The surface that the binder covered on its target, a DUF4160 domain-containing protein from Lactobacillaceae, lay where a helical face met a short strand. It had a hydrophobic middle of phenylalanine and leucine side chains, with lysines around the rim.

Target sequence: MQKRKKLVPNYFKFKDYLLYFYAGDGIEPIHVHVAEKRPSKSSAKFWLLRDGTCELAYNRADIPNKDLKKIEQFIELNFNIFCDKWKDFFQLSSIDFLNNKSNN

Starting binder, a helical miniprotein of 74 residues: SDEDLEAIEALKEALASGKFNESIERMYEKLKARKAAGGSSSSSAAGLSDEEWENLLDIFEGTIENYKAMLAAQ

The predicted pose of the binder on its target:
Amino acid sequence: MQKRKKLVPNYFKFKDYLLYFYAGDGIEPIHVHVAEKRPSKSSAKFWLLRDGTCELAYNRADIPNKDLKKIEQFIELNFNIFCDKWKDFFQLSSIDFLNNKSNN
Amino acid sequence: SDEDLEAIEALKEALASGKFNESIERMYEKLKARKAAGGSSSSSAAGLSDEEWENLLDIFEGTIENYKAMLAAQ
């Protein structure tokens, strides 16, 4: 088993949704995209906030509000893992969060 | 009930901290079984509506499945 290392998934599956990062997003504050089953140009986006919560940026995937609330709770339970995956995916040593006022 | 609320909080803390093992999975299965068994009188167990219960169990299942996927990839 030495042809290559097994890769840790860079996305989460939650029910019929995929939660993922786009290449090139690492210059923005940490966030995650959500689409049904596979990545889509019409996705939902959640900002991860410094206090361990998340905030819906937009919902271009027409995800029902009930599912958005489930996804929000899923992100919050897995918050530390999302942060670790973000840093690993973009090769960063620290997380930039949307709320700049809390940086003080 | 208080017992259900206690189990929920313990499971949340374990999963949020990355502690996943056979014991944690058994806690989840017990919660799921108790919800299924309480059908006629269970509408507000732990102060949660049926919908809130379903959401919570879905979130736990999703988290556990992702932990299993990450472990299998190692």
């Amino acid at each position: 088993m030495q042809k290559r290392k097994k890769l840790v998934p860079n996305y989460f599956k939650f029910k019929d949704y995929l939660l993922y990062f786009y290449a090139g997003d690492g210059i923005e504050p940490i966030h995650v995209h959500v689409a049904e089953k596979r990545p889509s140009k019409s996705s939902a986006k959640f900002w991860l906030l410094r206090d361990g919560t998340c905030e819906l940026a937009y919902n271009r995937a027409d995800i029902p509000n009930k599912d958005l609330k489930k996804i929000e709770q899923f992100i919050e339970l897995n918050f530390n893992i999302f942060c670790d995956k973000w840093k690993d995916f973009f090769q960063l040593s620290s997380i930039d969060f949307l709320n700049n006022k809390s940086n003080n | 009930s208080d017992e259900d609320l206690e189990a929920i909080e313990a499971l949340k803390e374990a999963l949020a901290s990355g502690k996943f093992n056979e014991s944690i999975e058994r806690m989840y299965e017990k919660l799921k079984a108790r919800k299924a068994a309480g059908g006629s009188s269970s509408s507000s167990a732990a102060g949660l509506s049926d919908e809130e219960w379903e959401n919570l169990l879905d979130i736990f299942e999703g988290t556990i499945e992702n932990y299993k996927a990450m472990l299998a990839a190692q």

Every structure and every change in binding described here was predicted by a computational model, and none was measured.

At the start, the binder's third helix supplied most of the interface. Its I59 lay against target F14, Q73, F74 and L77, while its D58 formed salt bridges with target K15 and K70. Further along, binder T63 hydrogen-bonded to target N78, and binder N66 to the backbone of target K13. From the binder's first helix, L15 reached target L77. Each trial made swaps in the current lead, meaning the best binder design up to that point.

## Trial 1: E51S and F60G

Swapping in E51S and F60G gave a far poorer predicted binder than the starting design. Binder F60 had rested on target L77, whereas E51 had only grazed target K66. Afterwards the model could not place the binder reliably. Glycine removes the aromatic ring and tends to destabilize helices, making F60G the likelier cause, though it was not tested alone.

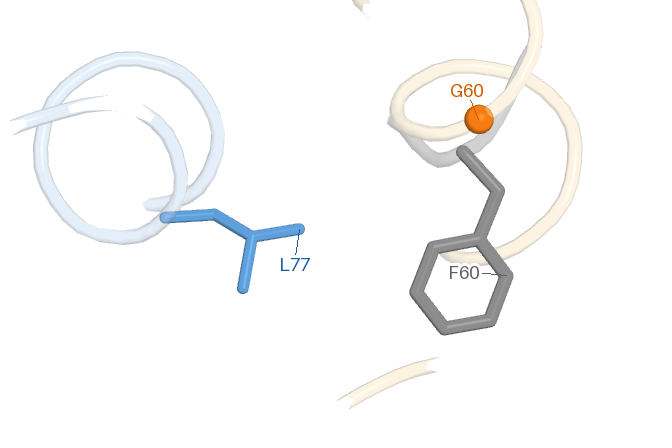
The F60G swap beside target L77, with the old side chain in gray, the new residue in orange and the target in blue. Here and below, any dashes link polar atoms that lie close in one sampled model; the description keeps to bonds found in a majority of the models.

## Trial 2: D58E and I59K

With D58E and I59K, the design was much less likely to bind, by the model. Binder D58 had paired with target K15 and K70, and I59 had occupied the hydrophobic middle; now no dependable complex emerged. Glutamate kept the negative charge, but lysine brought a positive one to a nonpolar patch bordered by lysines, plausibly a costly place to bury it.

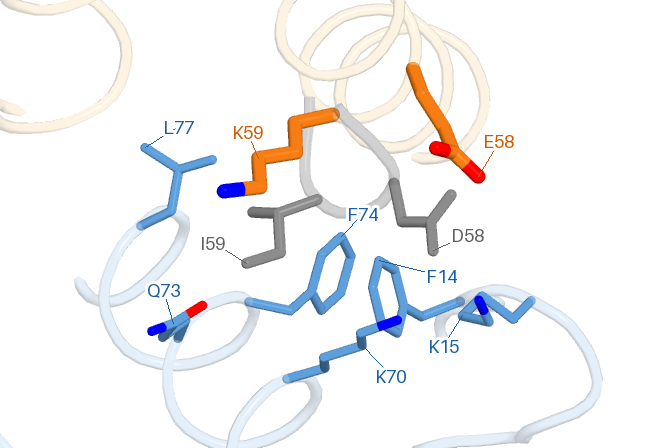
I59K and D58E with target F14, K15, K70, Q73, F74 and L77.

## Trial 3: D58Q and G62V

The D58Q and G62V variant was expected to be a far weaker binder. Its position on the target became uncertain. Glutamine lacked the charge behind the salt bridges of binder D58. Binder G62 had just brushed target K13, F14 and F74, so a branched valine may have crowded that spot. Either swap could have been responsible.

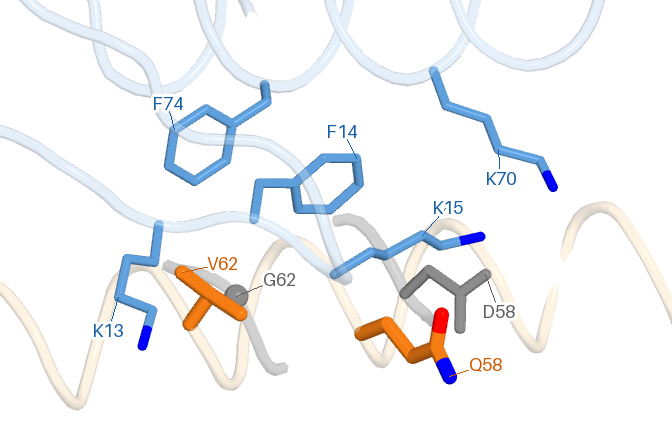
D58Q and G62V with target K13, F14, K15, K70 and F74.

## Trial 4: E6K and E54D

E6K and E54D left the design about as likely to bind, by the model, and the starting sequence remained the current lead. Neither position held a lasting contact with the target before or after, which fitted the indifference to a reversed charge at one and a shortened acid at the other.

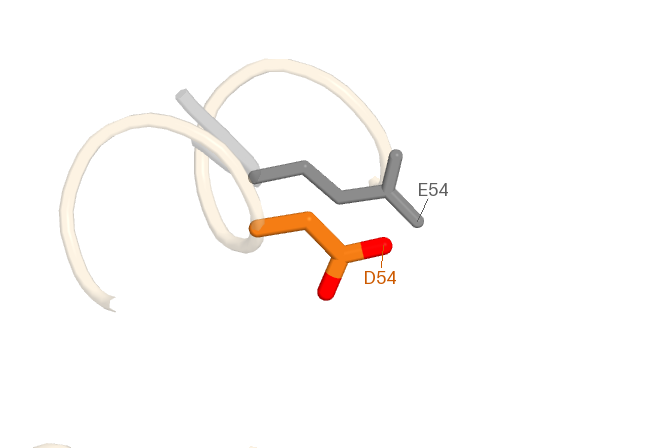
E54D, with no target residue near enough to be drawn.

## Trial 5: L15M and N66D

Combining L15M with N66D produced a poorer predicted binder. Binder M15 still met target L77, and D66 preserved both the contact with target F12 and the hydrogen bond to the target's K13 backbone. The losses lay elsewhere, as binder F60 and T63 came away from target L77. The swaps may have subtly changed how the third helix sat.

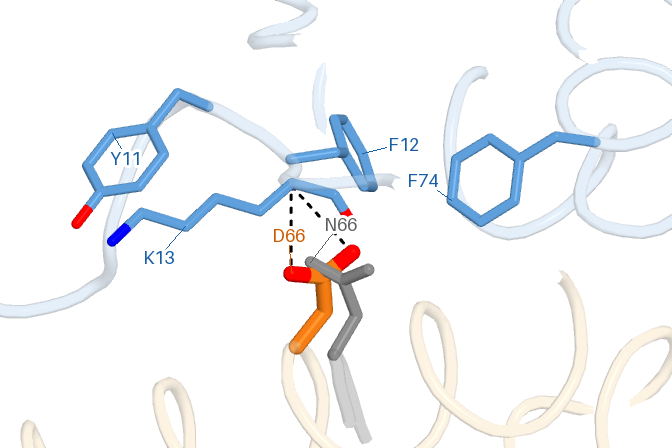
N66D with target Y11, F12, K13 and F74.

## Trial 6: A16S and I59V

A16S and I59V made a far better predicted binder, which became the current lead. Binder V59 reached the same target residues as isoleucine had: F14, Q73, F74 and L77. Where A16 had only skimmed target L77 and N80, S16 settled against L77, and binder K12 joined it there. The smaller valine perhaps let the first helix approach more closely, but the credit belonged to the pair.

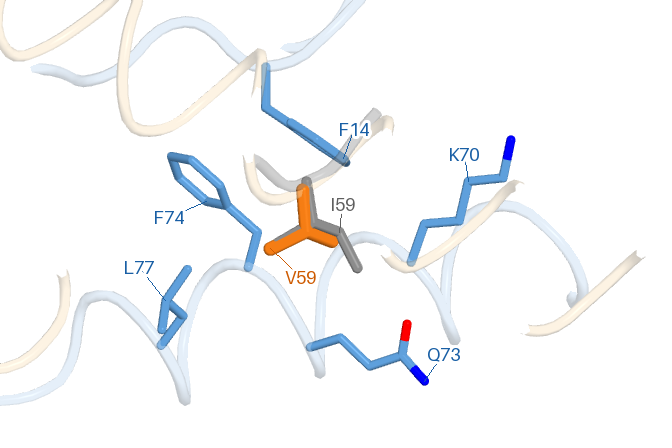
I59V with target F14, K70, Q73, F74 and L77.

## Trial 7: R26E and V59I

Introducing R26E with the reversal V59I made binding much less likely, by the model. Position 26, on the binder's second helix, stayed clear of the target. Binder I59 retained valine's partners, yet S16 lost target L77 and Y67 lost target I81. Extra bulk could have shifted the fit in this setting, or the charge reversal could have acted indirectly.

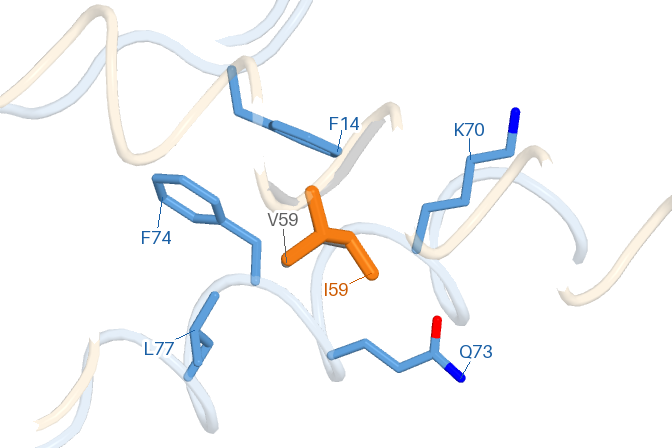
V59I with target F14, K70, Q73, F74 and L77.

## Trial 8: L15A and F60Y

After L15A and F60Y, a far weaker binder was expected. Binder Y60 still leaned on target L77, but A15 no longer reached it as leucine had. Binder K12 and S16 also parted from L77, and Y67 from target I81. The leucine probably helped hold the first helix against the target, although the tyrosine's added hydroxyl could also have contributed to the loss.

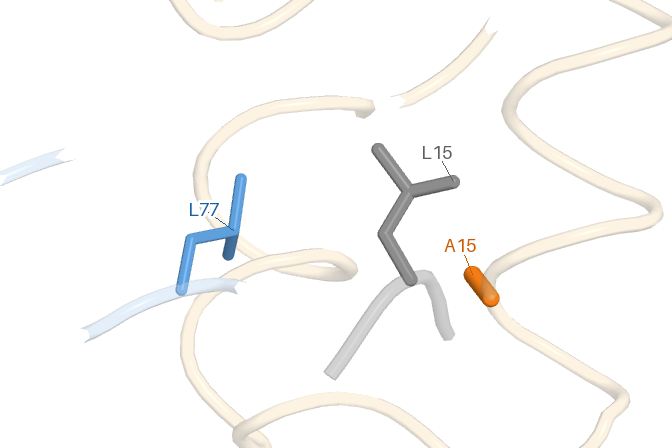
L15A beside target L77.

## Trial 9: N66D and Y67R

The design carrying N66D and Y67R was a poorer predicted binder than the current lead. This time binder D66 lost the backbone hydrogen bond and made only glancing contact with target F12 and K13. Binder R67 exchanged tyrosine's contact with target I81 for a hydrogen bond to target N78, and D58 gained packing against target K70. The new interactions apparently did not repay what was lost.

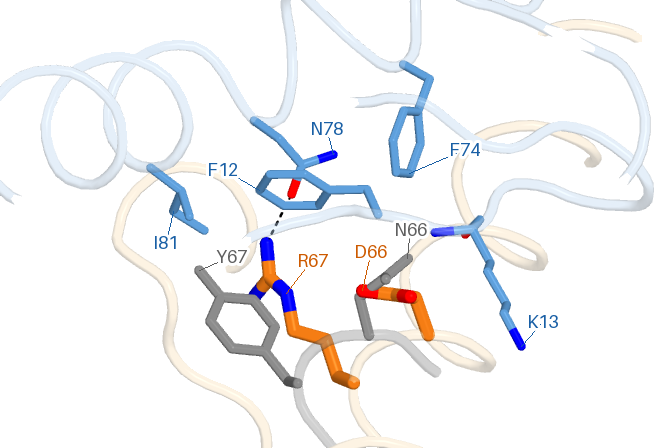
N66D and Y67R with target F12, K13, F74, N78 and I81.

## Trial 10: N55W and V59W

By the model, N55W and V59W left the design far less likely to bind. The binder adopted a different placement. Its residue 55 left target K70 for a patch including V8, Y11 and R38, while residue 59 left the hydrophobic middle for target P9, Y20, Y22 and their neighbors. The tryptophans were presumably too large for the original fit, and their many new contacts were no sign of improvement.

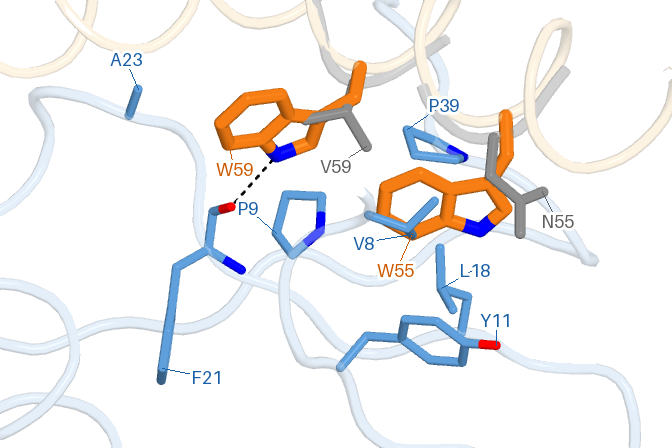
V59W and N55W, with the old binder laid onto the new pose, beside target V8, P9, Y11, L18, F21, A23 and P39.

## Trial 11: L15I and S16M

L15I together with S16M yielded a much poorer predicted binder. Binder I15 stayed on target L77, but M16 gave up serine's contact there and hydrogen-bonded through its backbone to target N80. Binder T63 also lost target L77, and Y67 lost target I81. Reshaping this part of the first helix seemed to disturb the third helix as well.

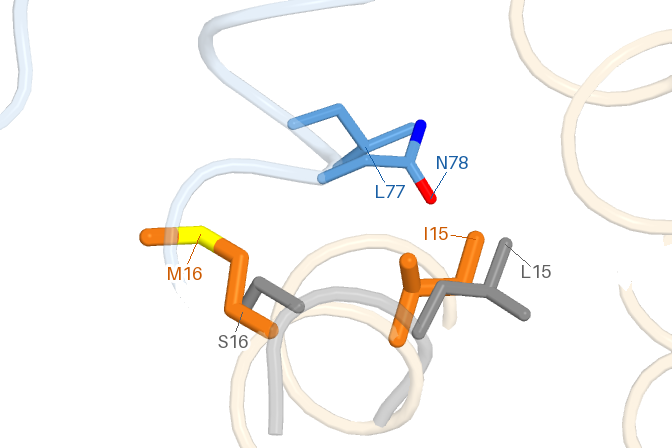
S16M and L15I with target L77 and N78.

## Trial 12: E51W and D58V

The swaps E51W and D58V were expected to make a far weaker binder. Binder W51 found no stable partner, where glutamate had lightly touched target K66. Binder V58 lay against target F14 and K15 but could not form aspartate's salt bridges to target K15 and K70. Lost charge pairing was the simplest explanation, since packing at that position survived.

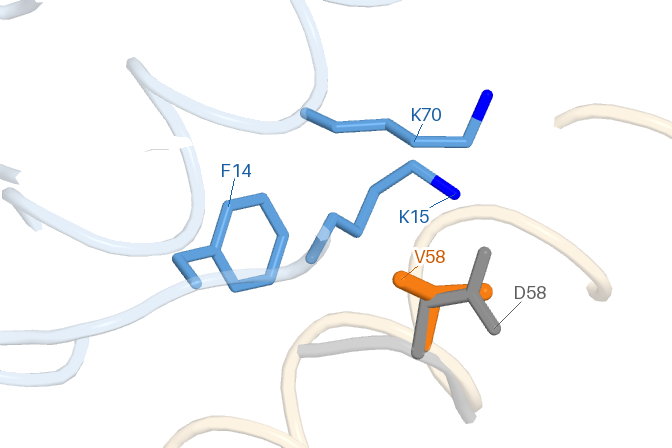
D58V with target F14, K15 and K70.

## Trial 13: N55T and V59I

With N55T and V59I, the design was about as good a predicted binder as the current lead, and neither swap was kept. Binder T55 met target K70 as asparagine had, I59 kept valine's partners, and A73 gained a contact with target P9. Isoleucine was therefore tolerable at 59 in this combination. Threonine may have offset a cost, or both swaps may have been nearly neutral.

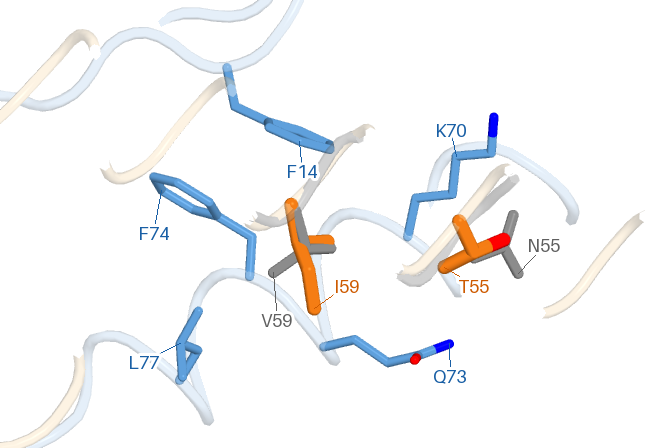
V59I and N55T with target F14, K70, Q73, F74 and L77.

## Trial 14: S16W and N55W

Pairing S16W with N55W made the design much less likely to bind, by the model. Binder S16 had sat against target L77 and N55 against target K70, and with tryptophans no trustworthy arrangement was found. As in trial 10, large rings at occupied interface positions probably prevented the surfaces from meeting as before.

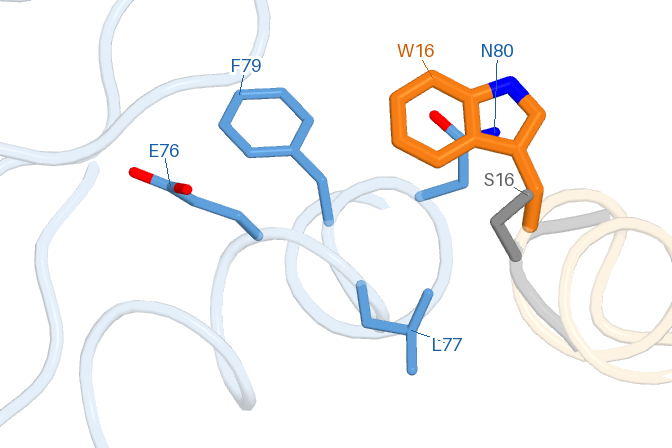
S16W with target E76, L77, F79 and N80.

## Trial 15: N55T and L71K

The N55T and L71K variant was expected to be a stronger binder and became the current lead, retaining S16 and V59. Binder T55 kept target K70 and added Q73. Next door, binder E54 gained a salt bridge to target K66 and packing against K70. Position 71 did not engage the target as either leucine or lysine. The gains clustered around threonine, suggesting a better local fit, though an indirect benefit from lysine remained possible.

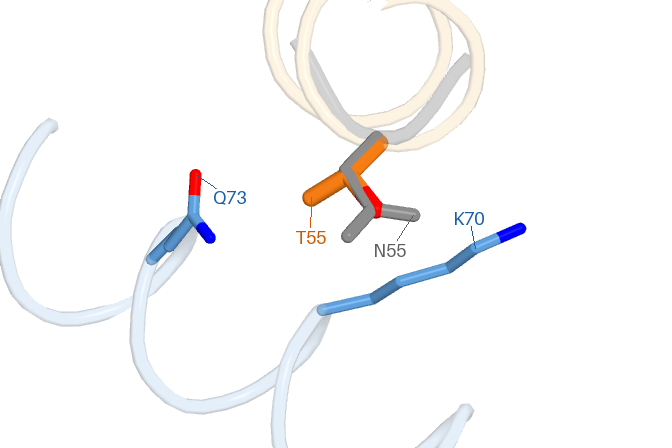
N55T with target K70 and Q73.

## Trial 16: S16T and D58E

S16T and D58E resulted in a far poorer predicted binder. Binder T16 scarcely reached target L77, where serine had rested. Binder E58 preserved the salt bridges to target K15 and K70, but its packing moved from target F14 to K70, and binder E54 stopped packing against that lysine. Each swap added just one carbon, so exact shape appeared to matter at one or both positions.

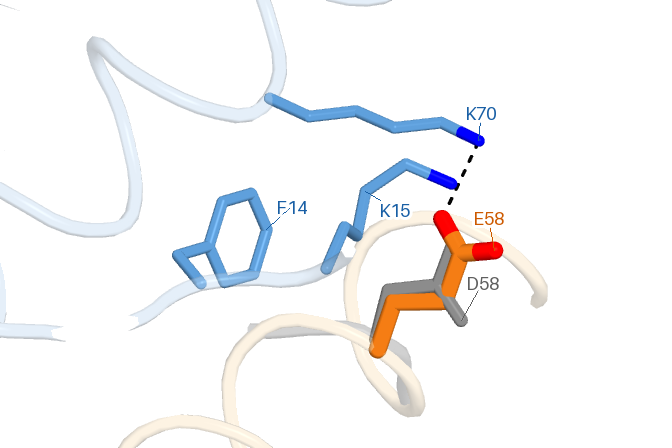
D58E with target F14, K15 and K70.

## Trial 17: E13K and I24S

Once E13K and I24S were introduced, the design was less likely to bind, by the model. Neither position had a persistent target contact in either form, and binder M70 even gained one with target K85, so the contacts did not explain the result. Replacing a hydrophobic residue on the second helix might have loosened the binder's own fold.

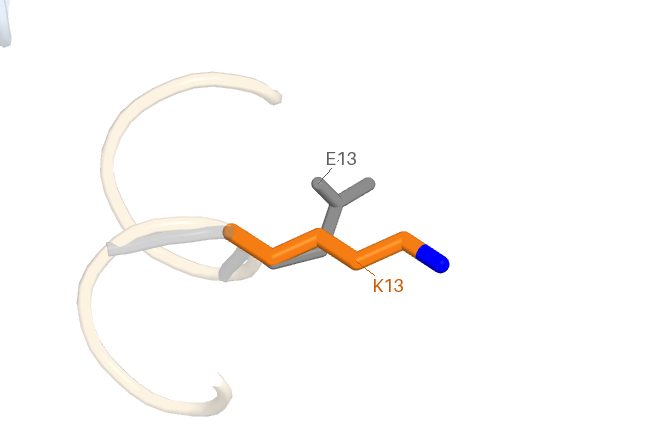
E13K, with no target residue close enough to be shown.

## What the target wanted

The best design came from trial 15. It carried A16S, N55T, I59V and L71K and was a far better predicted binder than the start.

Final binder sequence: SDEDLEAIEALKEALSSGKFNESIERMYEKLKARKAAGGSSSSSAAGLSDEEWETLLDVFEGTIENYKAMKAAQ

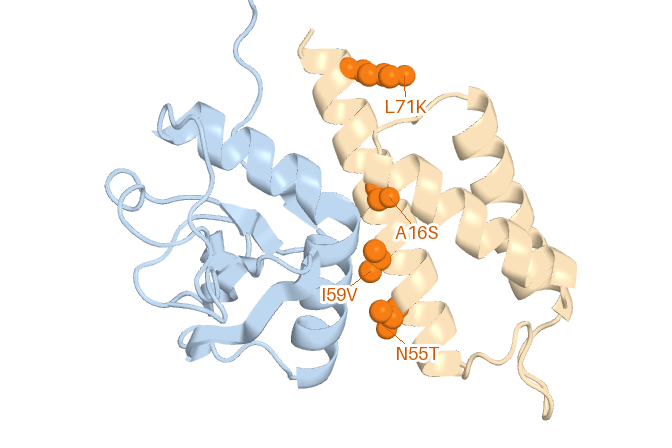
The final complex, with the target in pale blue, the binder in pale orange and side chains that differ from the start as orange spheres.

Because swaps came in pairs, preferences at single positions remained inferences. In the middle of the site, the predictions favored a compact hydrophobic residue at binder position 59, facing target F14, Q73, F74 and L77. Valine served in the best design, and isoleucine was tolerated alongside T55. They also favored surrounding target L77 with binder K12, L15, a small S16, F60 and T63.

At the lysine rim, the predictions favored aspartate at binder position 58, which combined salt bridges to target K15 and K70 with contact to F14. Binder E54 paired with target K66 and K70, beside a modestly sized T55. At the other end, the favored design kept hydrogen bonds from binder T63 to target N78 and from binder N66 to the target's K13 backbone, with the aromatic binder Y67 on target I81.

The predictions argued against designs with bulky residues at binder positions 16, 55 or 59, a charge at 59, or valine in place of G62. They likewise disfavored every tested design that replaced binder L15, D58, F60, N66 or Y67, even when the swap looked conservative.